The target is excinuclease ABC subunit C from Sphingomonas, possibly just one domain of it.

Target sequence: MPAKAGTSGEEGPHLPGWTYIMTNKPRGVLYIGVTAALNQRVQQHREGKGSSFCARYNLTRLVLAEPHDSIDDAIVREKRLKEWRRAWKIALIEETNPEWRDLFGEVWE

Starting nanobody, numbered sequentially along the chain: QVQLQESGGGLVQAGGSLRLSCAASGNIFSSDPMGWYRQAPGKERELVASILLSVFTYYADSVKGRFTISRDNAKNTVYLQMNSLKPEDTAVYYCAATPYPDTDTGRFDPNKEVYWGQGTQVTVSS

A model of the two together, with the target as the first chain:
């Protein structure tokens, strides 16, 4: 479900948020993140400036993006997903993105 | 909050079939575990079947091969197809959901948040 008003963080009284997953290749290393500004944050990851973990494993492909009405909801989701088994995370990605396509530039904020 | 609405219960002859439906609404993801528990008079509530996402299913031994759980993620609805029903299947069936996928048994952790429907009666006559 897209975020309210289709905007990235800093806008409005209820800041929307995103829970997202980066990888290096299909069924590769997975990074779960949260952000108020998805396109900007993913661009940082694509430039190797997002996190040391993502830079180390070259995690530049955005494979899942879940909009939330608030950043607090996105944080709760991110914490829950981090406790998931790897097979469950892979199945979650494949339900909406079976080809593991890079979604950067396809998600509307 | 989370609301679970069951439907499909009723009276059926032994050997017959019923299909239960549970529509979920509120603050729960279609990826979160959902399932069916049942409680017969004088007994504890027991897991019947659960599903995580659309592919990871679990069944109680007493229903394997007779019951099938499935879900439609677009409708946020879980189904229980109950075939070859026996009088021993008579119970109130409760839809359940949790944001916490946690066990190899498919059971929902009682120390974590679990949402329950109001229940639907299934009665199997001999």
């Amino acid at each position: 479900m897209p975020a309210k008003a289709g905007t990235s963080g800093e806008e409005g009284p209820h800041l929307p948020g995103w829970t997202y997953i980066m990888t290096n290749k299909p069924r590769g290393v997975l990074y779960i993140g949260v952000t108020a500004a998805l396109n900007q944050r993913v661009q940082q990851h694509r430039e190797g400036k997002g996190s040391s973990f993502c830079a180390r494993y070259n995690l530049t492909r955005l494979v899942l993006a879940e909009p939330h009405d608030s950043i607090d909801d996105a944080i709760v989701r991110e914490k829950r997903l981090k406790e998931w088994r790897r097979a469950w995370k892979i199945a979650l990605i494949e339900e909406t993105n079976p080809e593991w396509r890079d979604l950067f530039g396809e998600v509307w904020e | 909050q989370v609301q679970l609405q069951e439907s499909g219960g009723g009276l059926v002859q032994a050997g017959g079939s019923l299909r239960l439906s549970c529509a979920a609404s509120g603050n729960i993801f279609s990826s979160d575990p959902m399932g069916w528990y049942r409680q017969a008079p004088g007994k504890e509530r027991e897991l019947v079947a659960s599903i995580l996402l659309s592919v990871f299913t679990y069944y109680a031994d007493s229903v394997k091969g007779r019951f099938t759980i499935s879900r439609d993620n677009a409708k946020n609805t879980v189904y229980l197809q109950m075939n070859s029903l026996k009088p021993e299947d008579t119970a109130v069936y409760y839809c359940a959901a949790t944001p916490y996928p946690d066990t190899d048994t498919g059971r929902f952790d009682p120390n974590k948040e679990v949402y329950w429907g109001q229940g639907t009666q299934v009665t199997v006559s001999s």

All structures and changes in binding described here are computed predictions, not measurements.

## Design 1: D104N

The binder's D104, in CDR3, forms a salt bridge with target R85, and D104N removes its charge. Scored against the target, the variant shows a predicted gain in affinity and becomes the running best.

N104 only grazes R85, so the contacts don't explain the gain. An exposed salt bridge may contribute little once the cost of shedding water is paid.

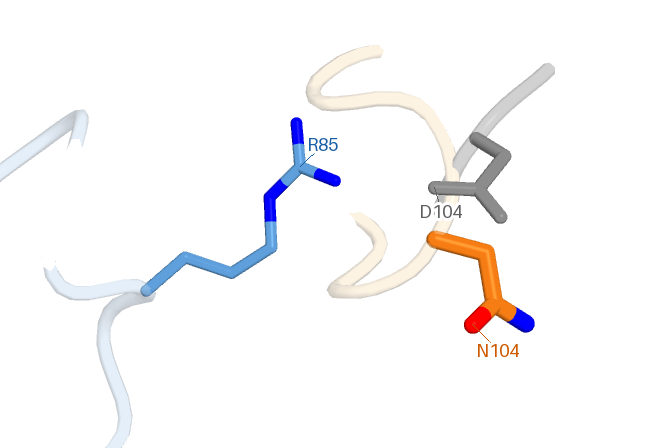
D104N beside target R85, with the old side chain gray, the new one orange and target residues blue. Throughout, dashed lines are the polar contacts of just the one model drawn; the discussion ignores those that don't recur across predictions.

## Design 2: F29Y, S54T

In CDR1, F29 rests against target H68 and R77. In CDR2, S54 hydrogen bonds to target E95 through both backbone and side chain. With F29Y and S54T, the binder is predicted to be tighter than the running best, and both carry forward.

Y29 keeps the ring contacts and adds a hydrogen bond to H68, while T54 preserves both bonds to E95. Binder Y100 also gains a hydrogen bond to target R80. The added bonds plausibly help, though the two mutations can't be credited separately.

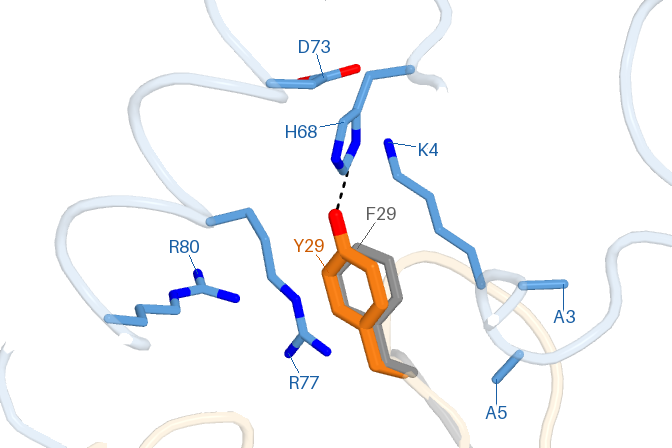
F29Y near target H68, D73, R77 and R80, with the old binder overlaid on the new pose.

## Design 3: Y58N

Y58 sits in CDR2 and has no lasting contact with the target. After Y58N, the modelled binder holds on more loosely than the running best, so Y58 stays.

N58 doesn't engage the target either, leaving no direct explanation. The tyrosine may help support the CDR2 hairpin.

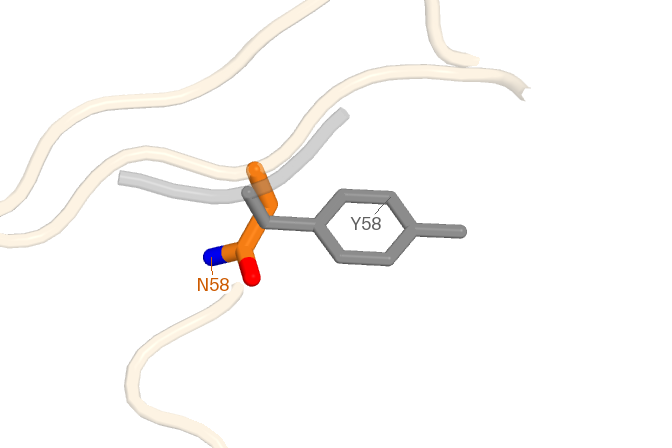
Y58N, with no target residue close enough to draw.

## Design 4: Y58N, N104D

This design pairs Y58N, away from the interface, with N104D, which restores the charge where N104 grazes target R85. The pair is predicted to be unfavorable for binding and is dropped.

Neither new residue settles against the target, and the original salt bridge doesn't return. The result agrees with Designs 1 and 3, where each position was changed alone.

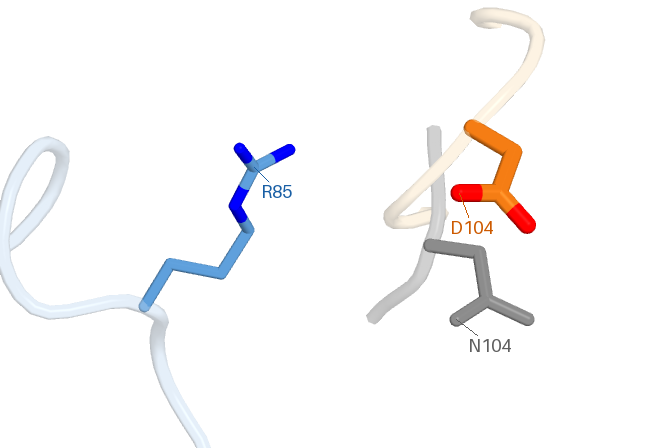
N104D and target R85.

## Design 5: Y29G, S31N

Both mutations are in CDR1. Y29 lies against target H68 and R77 and hydrogen bonds to H68, while S31 hydrogen bonds to R77. Against the running best, this variant loses heavily on predicted affinity.

N31 keeps the R77 bond and adds contacts with target W84 and L92. However, G29 loses hold of the target, and binder Y100 lets go of target R80. Removing the ring is the likeliest cause, since glycine both leaves a gap and loosens the loop.

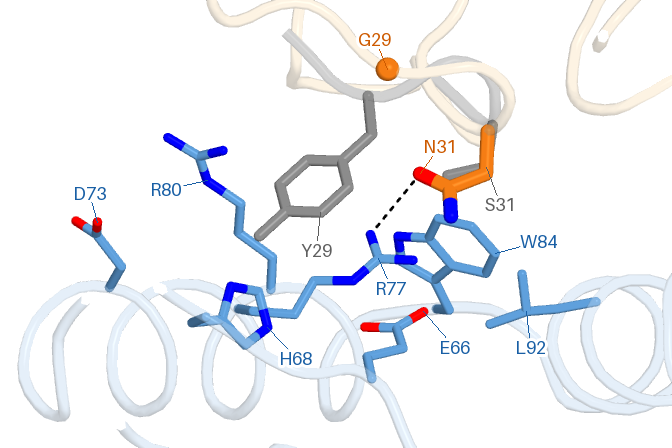
Y29G and S31N among target E66, H68, D73, R77, R80, W84 and L92.

## Design 6: L53F

L53, in CDR2, nestles among target W84, W88, A91, L92 and E95, a mostly hydrophobic patch. L53F swaps in an aromatic ring. The computed result is a large loss in affinity, and leucine stays.

F53 touches the same residues, but the binder shifts. Its S30 gains a hydrogen bond to E95, while Y29 loses target H68 and R77. The ring apparently fits only by displacing the binder, at the expense of CDR1's other contacts.

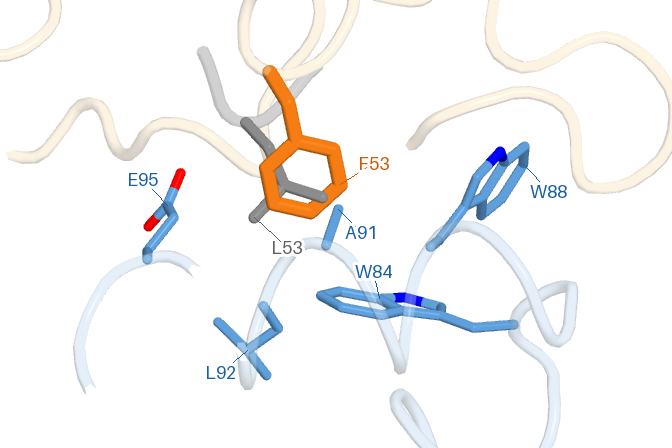
L53F against target W84, W88, A91, L92 and E95.

## Design 7: I28F, Y29R, S31N, F56S

In CDR1, I28 has no regular target partner, Y29 contacts target H68 and R77, and S31 bonds to R77. In CDR2, F56 covers target A87, W88 and A91. This variant is likely far looser than the running best, according to the prediction.

The modelled pose is too uncertain to read contacts from. Removing two interface rings and putting a positive charge near R77 could each hurt.

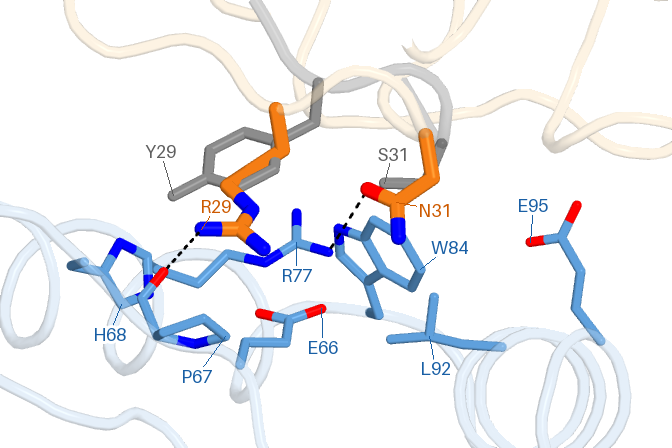
Y29R and S31N with target E66, P67, H68, R77, W84, L92 and E95.

## Design 8: S31M, P33L, T98S, P110T

Of these positions, only S31 engages the target, through its hydrogen bond to R77. P33 is in CDR1, and T98 and P110 are in CDR3. After these mutations, the binder is predicted to hold on much more tightly, and all four enter the running best.

None of the new side chains makes a lasting target contact, but other binder residues rearrange. Y29 trades its H68 hydrogen bond for one to the backbone of target P67 and also meets target E66. D32 gains contact with target W84 as P101 loses it. Replacing two prolines may let the loops seat better, although no single mutation can be credited.

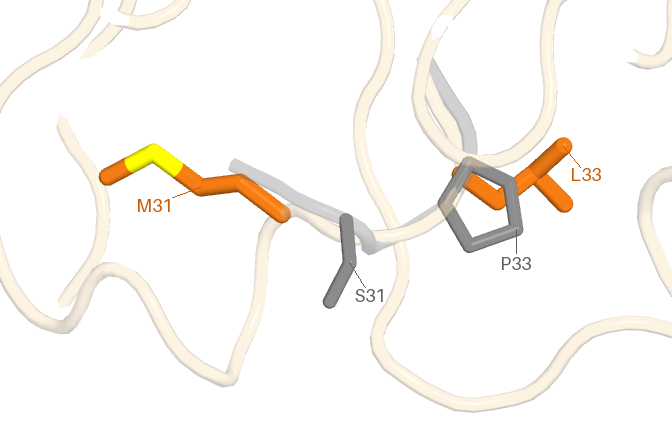
S31M and P33L, with the old binder overlaid on the new pose and no target residue close enough to draw.

## Design 9: L53V, P101L, T103Y, N104L

L53 now contacts target W84, A91 and L92. In CDR3, P101 leans on target W88, while T103 and N104 make backbone hydrogen bonds with target R85. The set is predicted to be unfavorable for binding and is not kept.

The R85 bonds survive, as backbone bonds can, and L101 reaches both tryptophans. V53 touches E95 instead of L92, and the binder's T54 and framework N73 lose their hydrogen bonds to target E95. Those lost bonds may outweigh the extra hydrophobic contact.

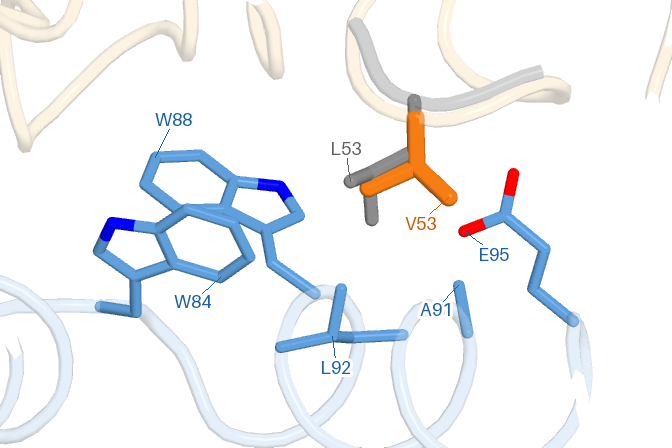
L53V with target W84, W88, A91, L92 and E95.

## Design 10: L53F, Y100W, D102Y, N104D

L53 occupies the hydrophobic patch. In CDR3, Y100 rests on target R80, D102 skims target W88, and N104 has its backbone bond with target R85. Against the running best, this variant loses on predicted affinity.

W100 spreads across target R80, E83 and W84, and Y102 meets W88. Binder D104 and K112 form salt bridges with R85 and E83, respectively. Yet target E95 loses its bonds to N73 and the T54 backbone, and binder F56 leaves target A87. The CDR3 additions seem not to repay the disturbance around F53.

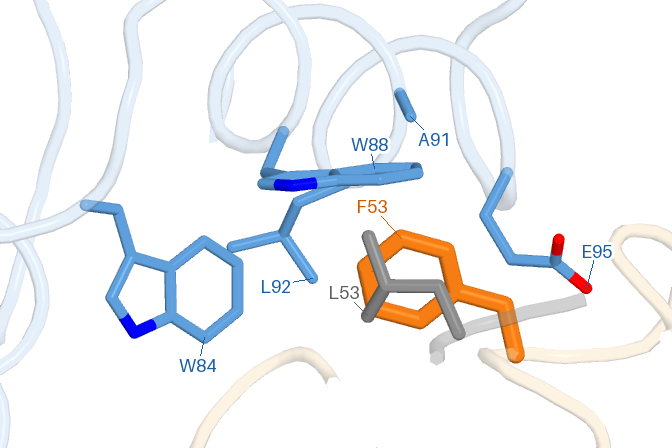
L53F surrounded by target W84, W88, A91, L92 and E95.

## Design 11: Y29F, T103S

Y29 contacts target E66, H68 and R77, bonds to the P67 backbone, and uses its own backbone to bond to target R80. T103 has a backbone bond with target R85. The variant scores a predicted loss in affinity, and neither mutation is kept.

S103 retains its bond, but F29 disengages, even as binder S30 picks up a bond to R80. This points toward the missing hydroxyl, without isolating it.

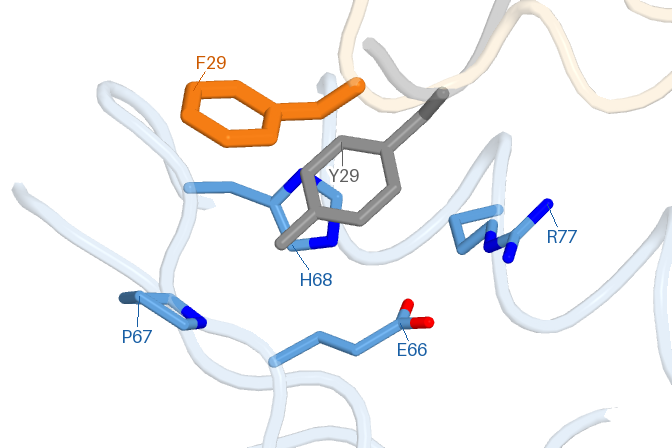
Y29F near target E66, P67, H68 and R77.

## Design 12: D32S, L52I, Y100V, D102E

D32 forms a salt bridge with target R77 and touches target W84. L52 lies against target W88, Y100 rests on target R80, and D102 brushes W88. The prediction puts this binder far looser than the running best.

No reliable pose emerges. Losing the salt bridge and the Y100 ring together is a plausible cause, but all three loops change at once.

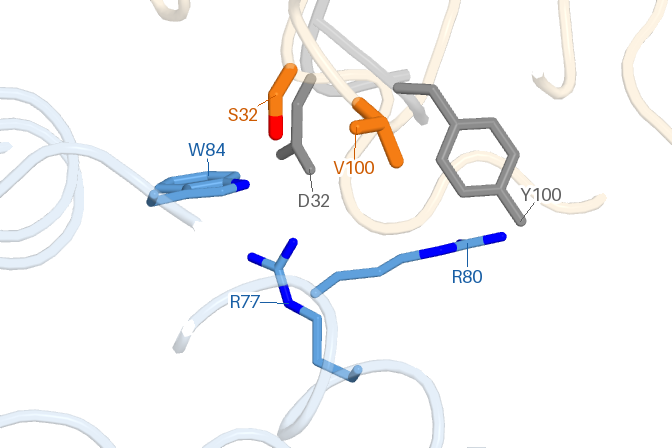
D32S and Y100V with target R77, R80 and W84.

## Design 13: Y29F, P99R, T103K, G106K

Y29 spans target E66 to H68, plus R77 and R80. In CDR3, P99 sits against R80, T103 bonds to target R85, and G106 just reaches target W88. After these mutations, the modelled binder holds on much more loosely than the running best.

K103 gains a salt bridge with target E83, and K106 lies along W88. F29 keeps only E66 and H68, while R99 makes a backbone bond with R80 but brings two positive charges together. Repulsion probably compounds the weaker CDR1 contact.

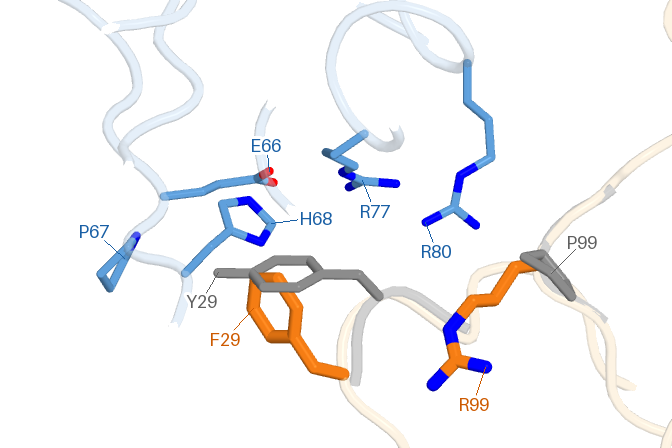
Y29F and P99R with target E66, P67, H68, R77 and R80.

## Design 14: Y29F, L53I, P99E, T103G

Here Y29 again loses the hydroxyl near target P67. L53 contacts target W84, A91 and L92, P99 contacts target R80, and T103 bonds to target R85. The combination is predicted to be strongly unfavorable for binding.

E99 forms a salt bridge with R80, G103 keeps its bond, and I53 adds target W88. But F29 holds only target E66 and H68, and binder T54 loses both bonds to target E95. Opposite charges at 99 have now both appeared in much weaker predicted binders, so proline's shape may matter more than charge, though Y29F accompanies both.

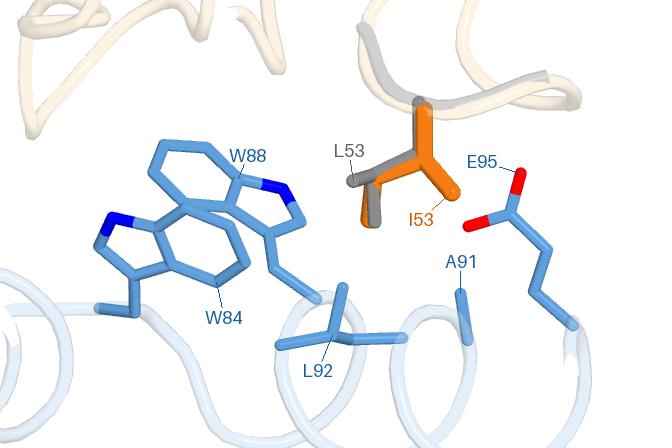
L53I among target W84, W88, A91, L92 and E95.

## Design 15: Y29P, T54G, P99G, D102E

Y29 holds the target region around H68 and R77, and T54 bonds to target E95. P99 rests on target R80, and D102 skims target W88. Against the running best, this variant loses by a wide margin on predicted affinity.

P29 touches only R77, G54 lets go of E95, and G99 replaces packing with a backbone bond to R80. E102 still only skims W88. Weakening several anchors while adding flexible glycines probably accounts for the drop.

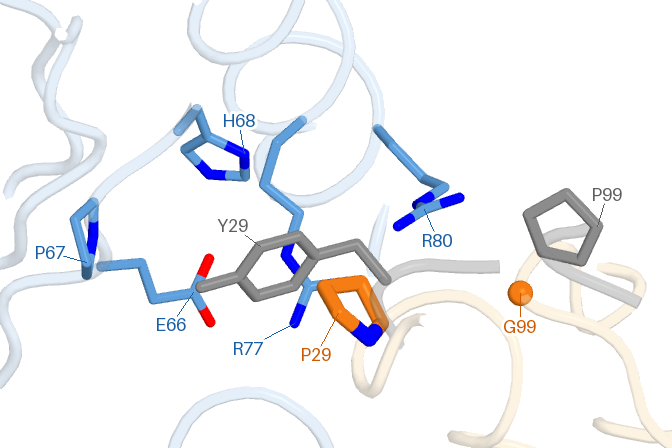
Y29P and P99G with target E66, P67, H68, R77 and R80.

## Design 16: Y29S, D32S

These CDR1 residues share target R77: Y29 lies against it and D32 pairs with its charge. Replacing both with serine gives a large computed loss in affinity.

S29 disengages, and S32 keeps target W84 but loses the salt bridge. A hydroxyl at 29 seems insufficient without a ring to position it, although D32S may share the blame.

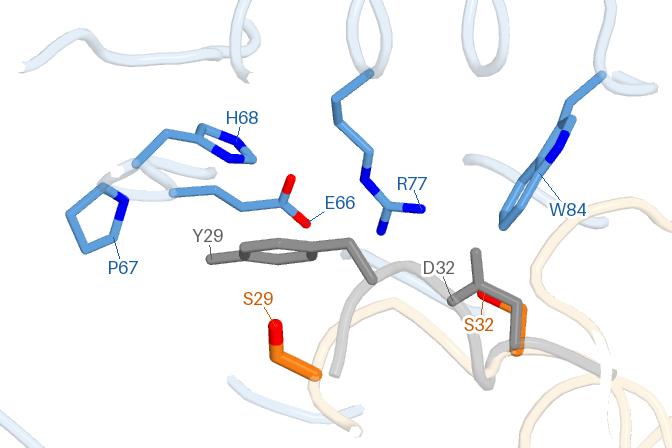
Y29S and D32S with target E66, P67, H68, R77 and W84.

## Design 17: Y29F

Y29F alone removes just the hydroxyl from the residue contacting target E66, P67, H68, R77 and R80. The binder is predicted to be looser than the running best, so tyrosine stays.

F29 retains E66 and H68 but loses the R77 contact and the bonds to P67 and R80. The hydroxyl appears to position the whole residue, as well as supplying a bond of its own.

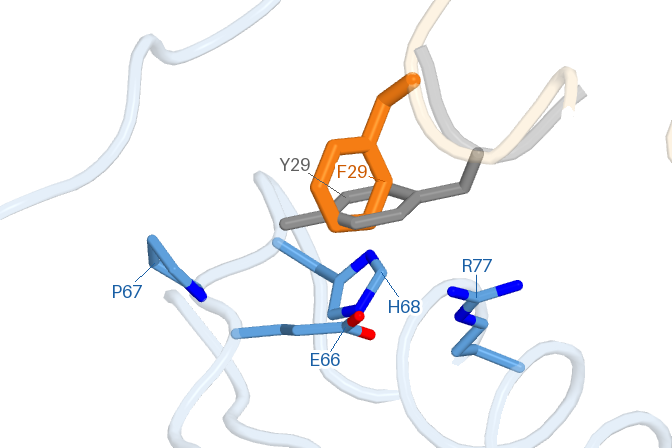
Y29F beside target E66, P67, H68 and R77.

## What this target wants

The overall best is Design 8, carrying F29Y, S31M, P33L, S54T, T98S, D104N and P110T. It has a confidently modelled interface and is predicted to bind far more tightly than the starting nanobody.

Final sequence: QVQLQESGGGLVQAGGSLRLSCAASGNIYSMDLMGWYRQAPGKERELVASILLTVFTYYADSVKGRFTISRDNAKNTVYLQMNSLKPEDTAVYYCAASPYPDTNTGRFDTNKEVYWGQGTQVTVSS

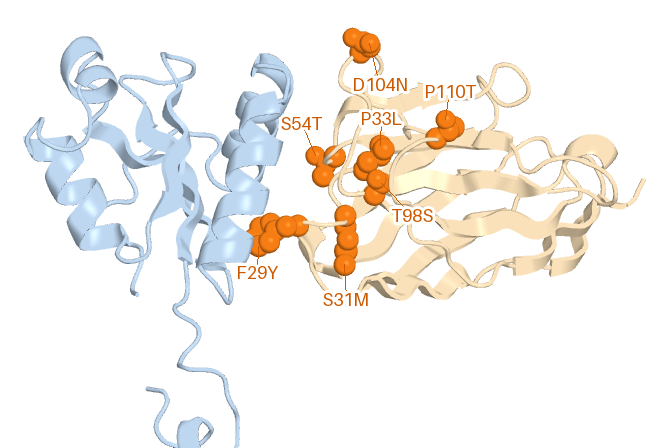
The final complex, with the target pale blue, the binder pale orange and side chains that differ from the start as orange spheres.

In CDR1, the predictions favor tyrosine at 29, with its ring against target H68 and R77 and its hydroxyl available to the P67 backbone. An acidic D32 complements R77, though it was never changed alone.

On the target's W84, W88, A91 and L92 patch, they favor leucine at binder position 53, flanked by hydrophobic L52 and F56. A small hydroxyl side chain at 54 and framework N73 hold target E95. Every design with another residue at 53 disrupts either these E95 bonds or the Y29 contacts.

In CDR3, the favored arrangement keeps P99 and Y100 against target R80, P101 against W88, and backbone bonds to R85 from 103 and 104, with neutral asparagine preferred to aspartate at 104. Away from the interface, the predictions favor keeping Y58 and taking M31, L33, S98 and T110 as a set.

They argue against shrinking residue 29, enlarging residue 53 and, less directly, placing a positive charge beside target R80. New salt bridges never rescue a design that gives up the Y29 or E95 contacts.